The starting design was a nanobody modelled against a nucleotidyltransferase domain-containing protein from Cetobacterium. Every structure and outcome here is a computed prediction, and none was measured in an assay.

The target sequence: MLTREELLKSLKDNKEKLEMLGAFKIGIFGSYAKGTATEDSDIDILLELNPEGDIYGNYCNVKYFLEELYNKKVDLLTTSHFRRNYKTELAKKHNEIIQKKIMASVIYI

The starting nanobody: QVQLVESGGGLVQAEGSLRLSCLVSGDILDFLRVGWYRQAPGKQREFVARILSFGFLDYADSVRGRFTISKDNSKKTLYLQMGSLQPEDTAVYYCRLKLFDSYWGQGTQVTVSS

Backbone model:
Amino acid sequence: MLTREELLKSLKDNKEKLEMLGAFKIGIFGSYAKGTATEDSDIDILLELNPEGDIYGNYCNVKYFLEELYNKKVDLLTTSHFRRNYKTELAKKHNEIIQKKIMASVIYI
Amino acid sequence: QVQLVESGGGLVQAEGSLRLSCLVSGDILDFLRVGWYRQAPGKQREFVARILSFGFLDYADSVRGRFTISKDNSKKTLYLQMGSLQPEDTAVYYCRLKLFDSYWGQGTQVTVSS
Repeated sequence: MLTREELLKSLKDNKEKLEMLGAFKIGIFGSYAKGTATEDSDIDILLELNPEGDIYGNYCNVKYFLEELYNKKVDLLTTSHFRRNYKTELAKKHNEIIQKKIMASVIYI
Repeated sequence: QVQLVESGGGLVQAEGSLRLSCLVSGDILDFLRVGWYRQAPGKQREFVARILSFGFLDYADSVRGRFTISKDNSKKTLYLQMGSLQPEDTAVYYCRLKLFDSYWGQGTQVTVSS
């Protein structure tokens, strides 16, 4: 089973490849970041993509690269998710709560 | 509090079709991290389909080309259109919404007879 330390080392070892695929910043969150992952856990990745490039293509390339590397599904959340224009104050507040929880747990490479 | 309710399961003949629905209740206006999973008797729960960032769709290889995931935000509903069903597709199907934590529905039984 992949550990937090193995995942972090692997991401660091592949940092140049990820940057070539358009990743400006990458980190882990969720169960792997907390050290509570199981064999059934998703790999939760927070990704900041180069806004000047092919964002959609780069998203797909990073996702496929990581899923092939780890032979697991990867839950790839982009930072643009937090910048979306929510229509109600309740939705804005909900998004802020989620963002704070993620940022409190994220480990960047 | 978020609740998910699946419906649309049932008994269908091989090569048949079903459409599953998952109604999402709660204060969620946009659910981009949503998907369908399934669990056959005696097996672990497995991924079926999900909606990714930017609206890209991801499918398990075993269902690619036969199943279609979609959503209707105005109806707060996630869908799974299942075609060309085979006995191997027999399982309880669950919808999942992942915010910080995961929320799961109660499941809906799909049974495909040969």

Residues are numbered sequentially along each chain, not by an antibody scheme. The binder's CDR2 lay against the target helix bearing Y56, Y59 and K63. Basic side chains from CDR1 and CDR3 faced the target's acidic D42, D44 and D75, while other parts of those loops reached the helix running from H94 to I102. Each variant was compared with the incumbent, the best design up to that point.

The first replacement, F54Q, changed a CDR2 phenylalanine that nestled among the target's L49, I55, Y56, Y59 and T78. It was predicted to destabilize the complex. No reliable pose emerged, but a polar, flexible glutamine probably could not fill this largely hydrophobic site as the ring had.

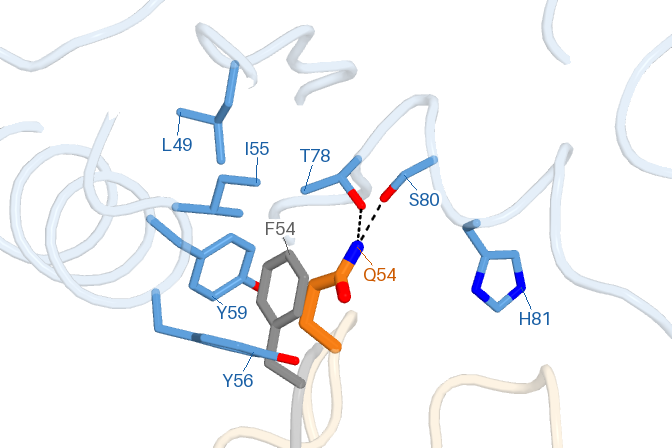
F54Q beside target L49, I55, Y56, Y59 and T78, with the old side chain gray, the new one orange and target residues blue. In every panel, a dashed line is a polar contact in that particular model; the text follows the consensus of the predictions, so the two can differ.

In CDR3, R96F exchanged an arginine that formed a salt bridge with the target's D42. The prediction was a less stable complex, with the binder's placement uncertain. Phenylalanine has no charge to offer a carboxylate, which likely accounted for the loss.

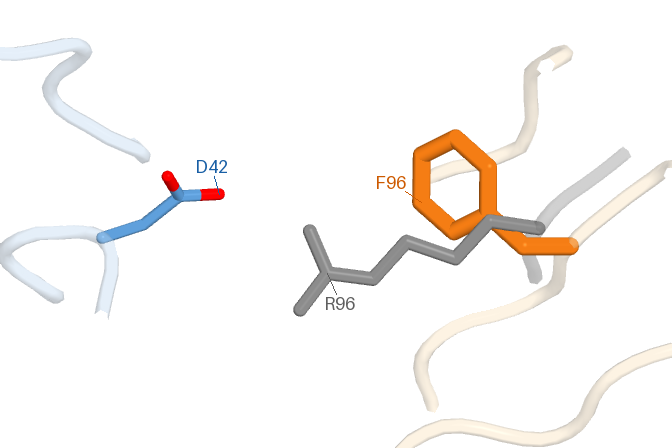
R96F and the target's D42.

L32V shortened a CDR1 leucine that only grazed the target's H81. This was predicted to destabilize the complex, and the variant could not be placed with confidence. So light a contact hardly explained the result, though valine's branching near the backbone may have disturbed the loop.

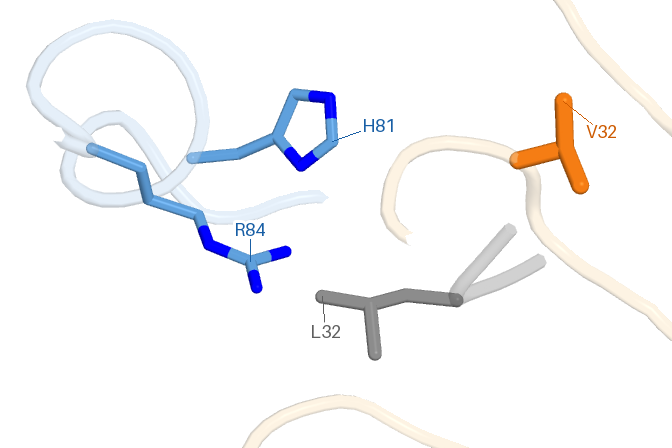
L32V near target H81 and R84, with the variant laid onto the earlier design's pose.

Also in CDR1, D30Y replaced the aspartate paired with the target's R84. Predicted stability was essentially unchanged, and the incumbent stayed. The tyrosine rested against target Y86, so aromatic packing may have made up for the salt bridge. Elsewhere, the binder's R50 came near the similarly charged K73 of the target.

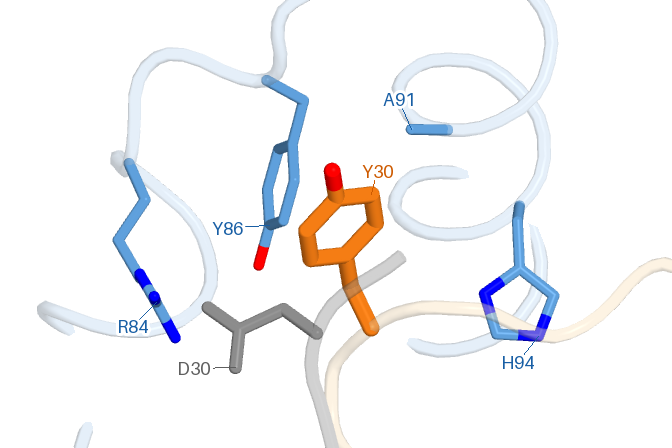
D30Y with target R84, Y86, A91 and H94.

L52K put lysine in place of a CDR2 leucine that lay against the target's Y59 and K63. A large destabilization was predicted. With no dependable pose, the reason was a matter of inference: lysine would trade hydrophobic packing for a positive charge beside target K63, already close to the binder's R50.

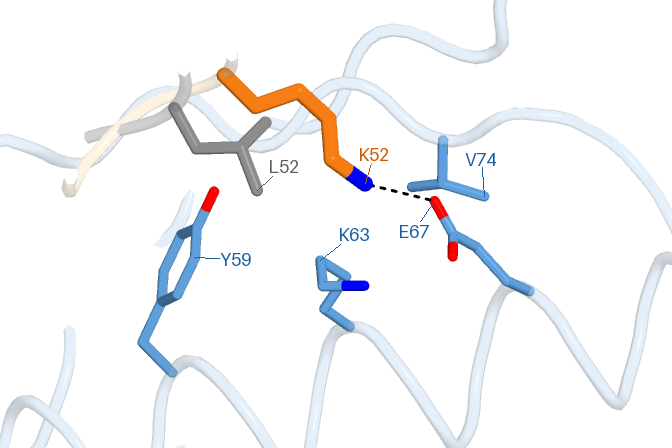
L52K among target Y59, K63, E67 and V74.

Next door, S53W enlarged a serine that touched the target's Y59. The complex was predicted to lose stability, and its arrangement was left unresolved. There may have been too little room for an indole ring.

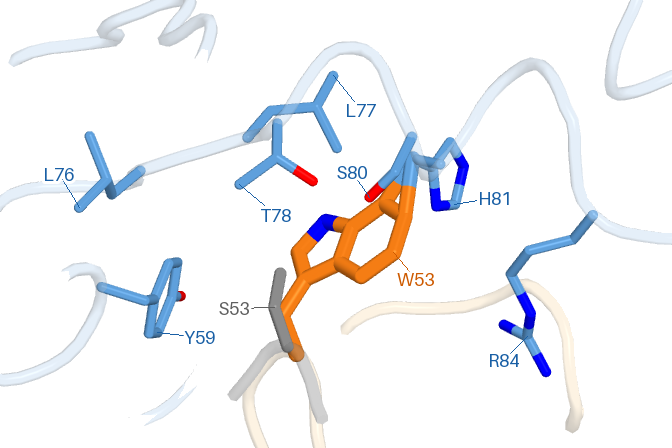
S53W with target Y59, L76, L77, T78, S80, H81 and R84.

F100S changed the CDR3 phenylalanine that leaned on the target's K101 and I102. This replacement was predicted to destabilize the complex. No trustworthy pose was found, but serine is presumably too small and polar to cover the isoleucine and the lysine's hydrocarbon stem.

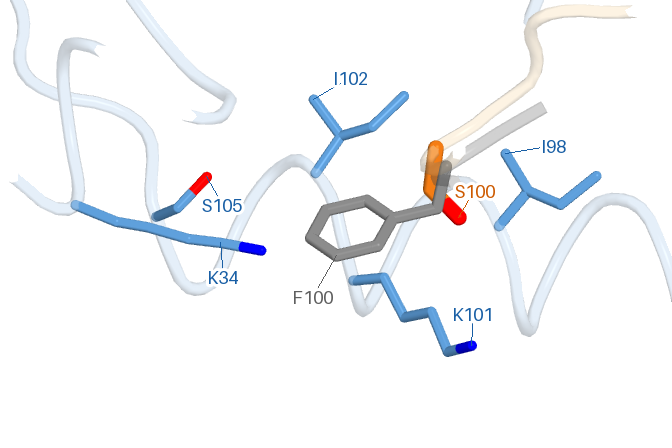
F100S near target K34, I98, K101, I102 and S105.

The binder's K98, also in CDR3, formed salt bridges with target D42, D44 and D75, and K98H made it a histidine. Predicted stability fell, and the binding geometry became uncertain. Histidine is shorter and mostly uncharged at neutral pH, so it was probably a poor partner for clustered carboxylates.

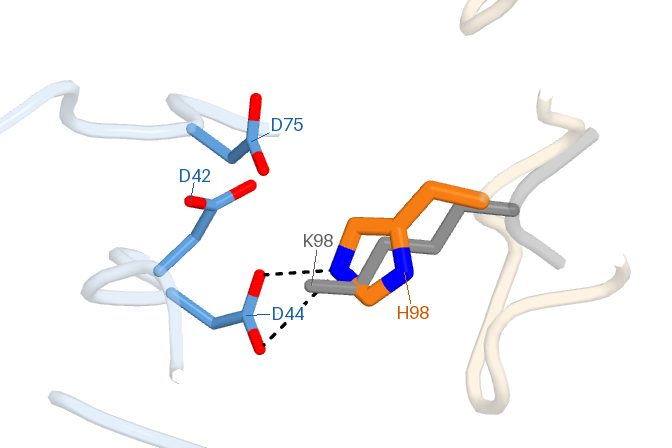
K98H facing target D42, D44 and D75.

F56Y added a hydroxyl to the CDR2 ring that sat against the target's Y56, Y59 and C60. It was predicted neither to stabilize nor to destabilize the complex appreciably, and was not kept. The tyrosine touched target Y59, C60, K63 and Y64 and hydrogen-bonded to Y64, but left target Y56. The gains and losses apparently balanced.

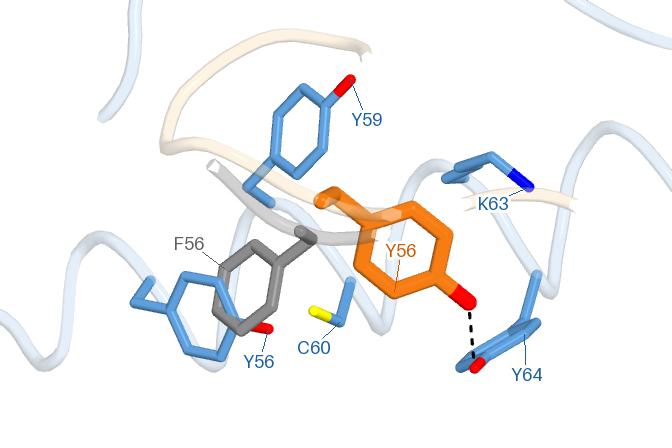
F56Y against target Y56, Y59, C60, K63 and Y64.

L29Y replaced a CDR1 leucine that had no consistent contact with the target. It was predicted to stabilize the complex, and this variant became the incumbent. The tyrosine reached target L90 and A91, while the binder's D30 gained a hydrogen bond to target H81. The larger ring likely drew an unused position into the interface.

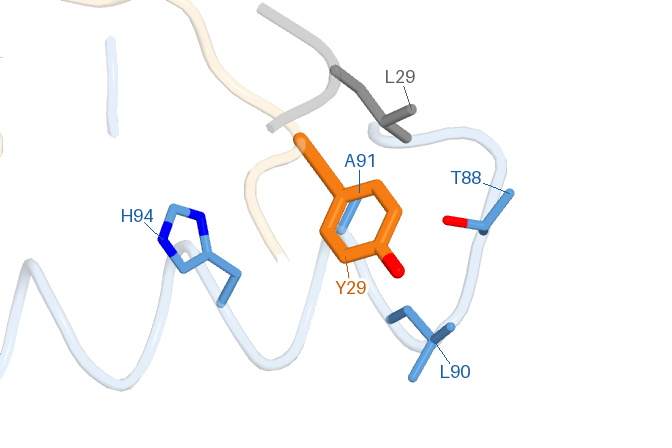
L29Y near target T88, L90, A91 and H94.

With Y29 in place, R33P exchanged a CDR1 arginine that formed salt bridges with target D44 and D75 and lay against target F29. The complex was predicted to be strongly destabilized, and no convincing pose remained. Proline removes both charge and reach, and by restricting the backbone it may also have distorted the strand leaving the loop.

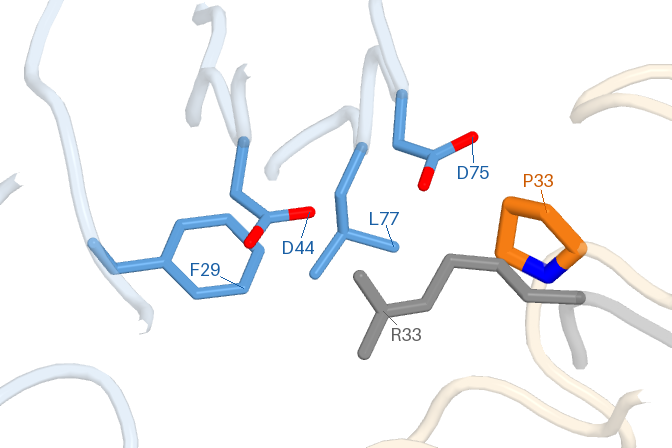
R33P with target F29, D44, D75 and L77.

I28D introduced aspartate where a CDR1 isoleucine now just brushed the target's H94. The prediction was a more stable complex, so the replacement joined L29Y in the incumbent. D28 formed a salt bridge with target R83 and a backbone hydrogen bond with N95. The binder's D27 gained a hydrogen bond to target H94, and D30 a backbone hydrogen bond to N95, although Y29 left target A91 and D30 let go of H81. The loop seemed to have resettled, with the new polar contacts outweighing those lost.

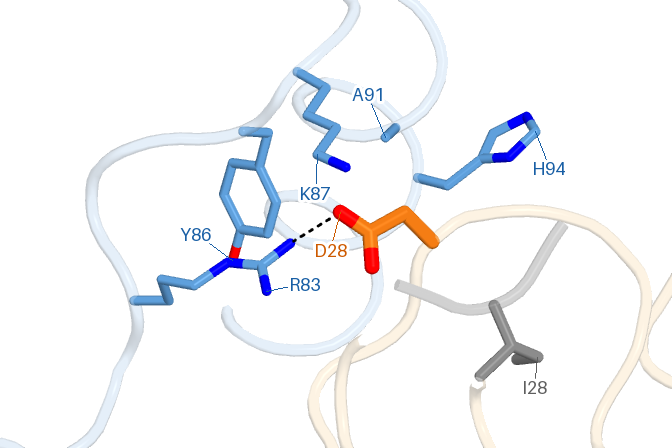
I28D among target R83, Y86, K87, A91 and H94.

Back in CDR2, D58Y replaced an aspartate that paired with the target's K63 but also sat near its negatively charged E67. Predicted stability dropped sharply. The tyrosine nevertheless hydrogen-bonded to K63 and E67 and lay against K63 and K73. Contacts shifted as far away as CDR1, where D30 lost its backbone bond to target N95, and the framework's F47 parted from target K73. The new contacts probably could not repay the missing salt bridge and the shifted fit.

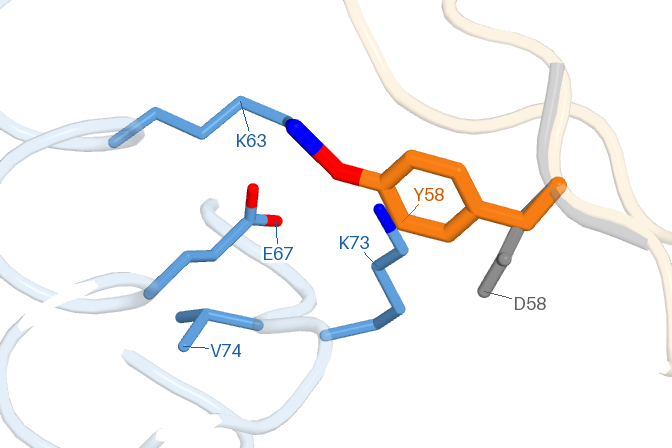
D58Y with target K63, E67, K73 and V74, with the old binder laid onto the new pose.

D27G removed a CDR1 side chain that rested on the target's H94 and hydrogen-bonded to it. This was predicted to stabilize the complex, and it was carried forward with L29Y and I28D. Glycine itself scarcely met H94, but the binder's D28 gained packing on target L90 and a backbone hydrogen bond to H94, and D30 settled against N95. Glycine's backbone freedom may have let its neighbours fit the helix more closely.

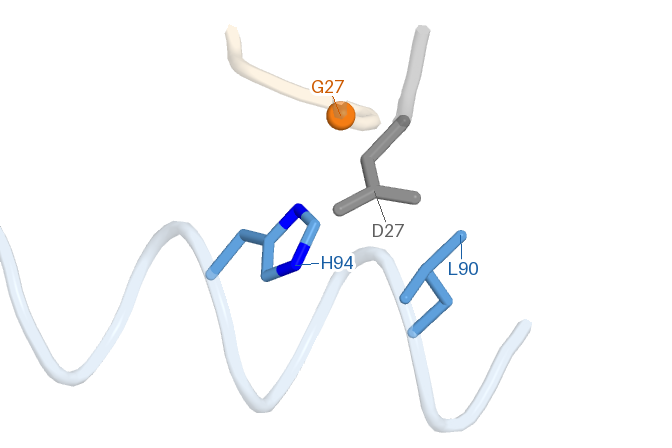
D27G beside target L90 and H94.

G26N gave a side chain to the adjacent glycine, which made only glancing contact with target H94. The variant was predicted to destabilize the complex and was set aside. The asparagine found no lasting partner, and the binder's D28 slipped off target L90. The loop's shape may have depended on glycine here.

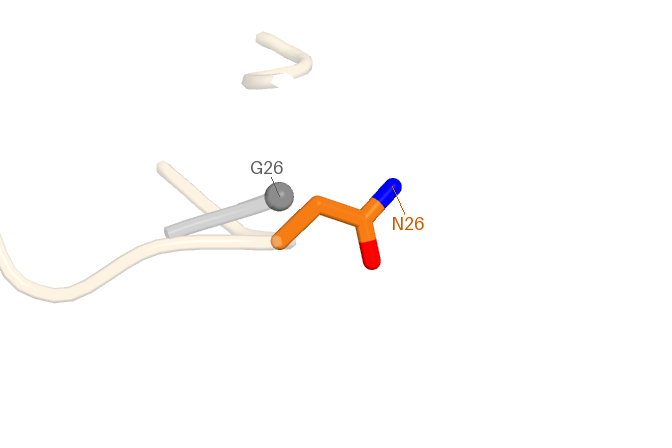
G26N, with no target residue close enough to be drawn.

D28Y revisited the aspartate that by then lay against target L90 and A91 and made backbone hydrogen bonds with H94 and N95. The predicted result was a far less stable complex. Tyrosine touched A91 and H94, but those hydrogen bonds disappeared. The binder's Y29 also lost target H94 and I98, and D30 lost its hydrogen bond to Y86. Like the original isoleucine, the bulkier, more hydrophobic residue seemed less suited than aspartate to this close approach.

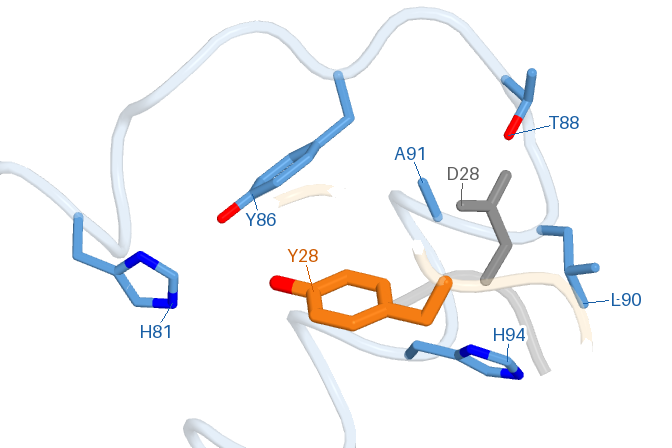
D28Y among target H81, Y86, T88, L90, A91 and H94.

The best design overall thus carried D27G, I28D and L29Y, all in CDR1. It was predicted to form a far more stable complex than the start, with a confidently modelled interface.

Its sequence: QVQLVESGGGLVQAEGSLRLSCLVSGGDYDFLRVGWYRQAPGKQREFVARILSFGFLDYADSVRGRFTISKDNSKKTLYLQMGSLQPEDTAVYYCRLKLFDSYWGQGTQVTVSS

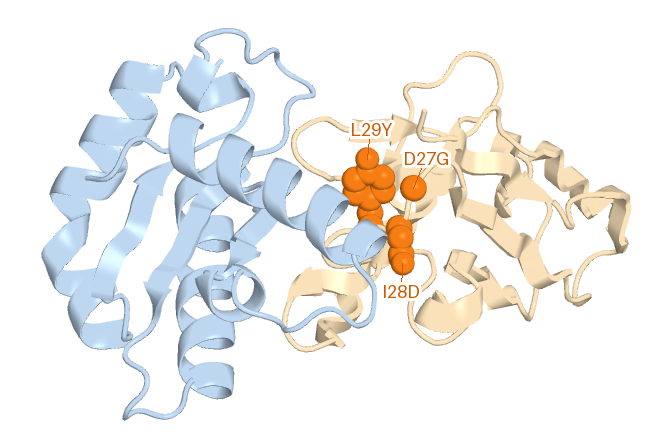
The whole final complex, with the target pale blue, the binder pale orange and the side chains that differ from the start as orange spheres.

For this target, the predictions favor positive charge at binder positions 33, 96 and 98, facing the target's D42, D44 and D75, and aspartate at 58, facing its K63 and K73. They favor leucine at 52 and phenylalanine at 54 against the helix bearing target Y59 and K63, with a small residue at 53 and either phenylalanine or tyrosine at 56. Phenylalanine is also preferred at 100, over target K101 and I102.

In CDR1, they favor glycines at 26 and 27, a compact aspartate at 28 and tyrosine at 29, which together appeared to fit the loop along target L90 to I98. Leucine was preferred to valine at 32, while position 30 accepted aspartate or tyrosine before the loop was remodelled. The predictions argue against neutralizing the charged anchors, putting polar or charged residues on the hydrophobic contacts, and adding bulk at 28 or 53.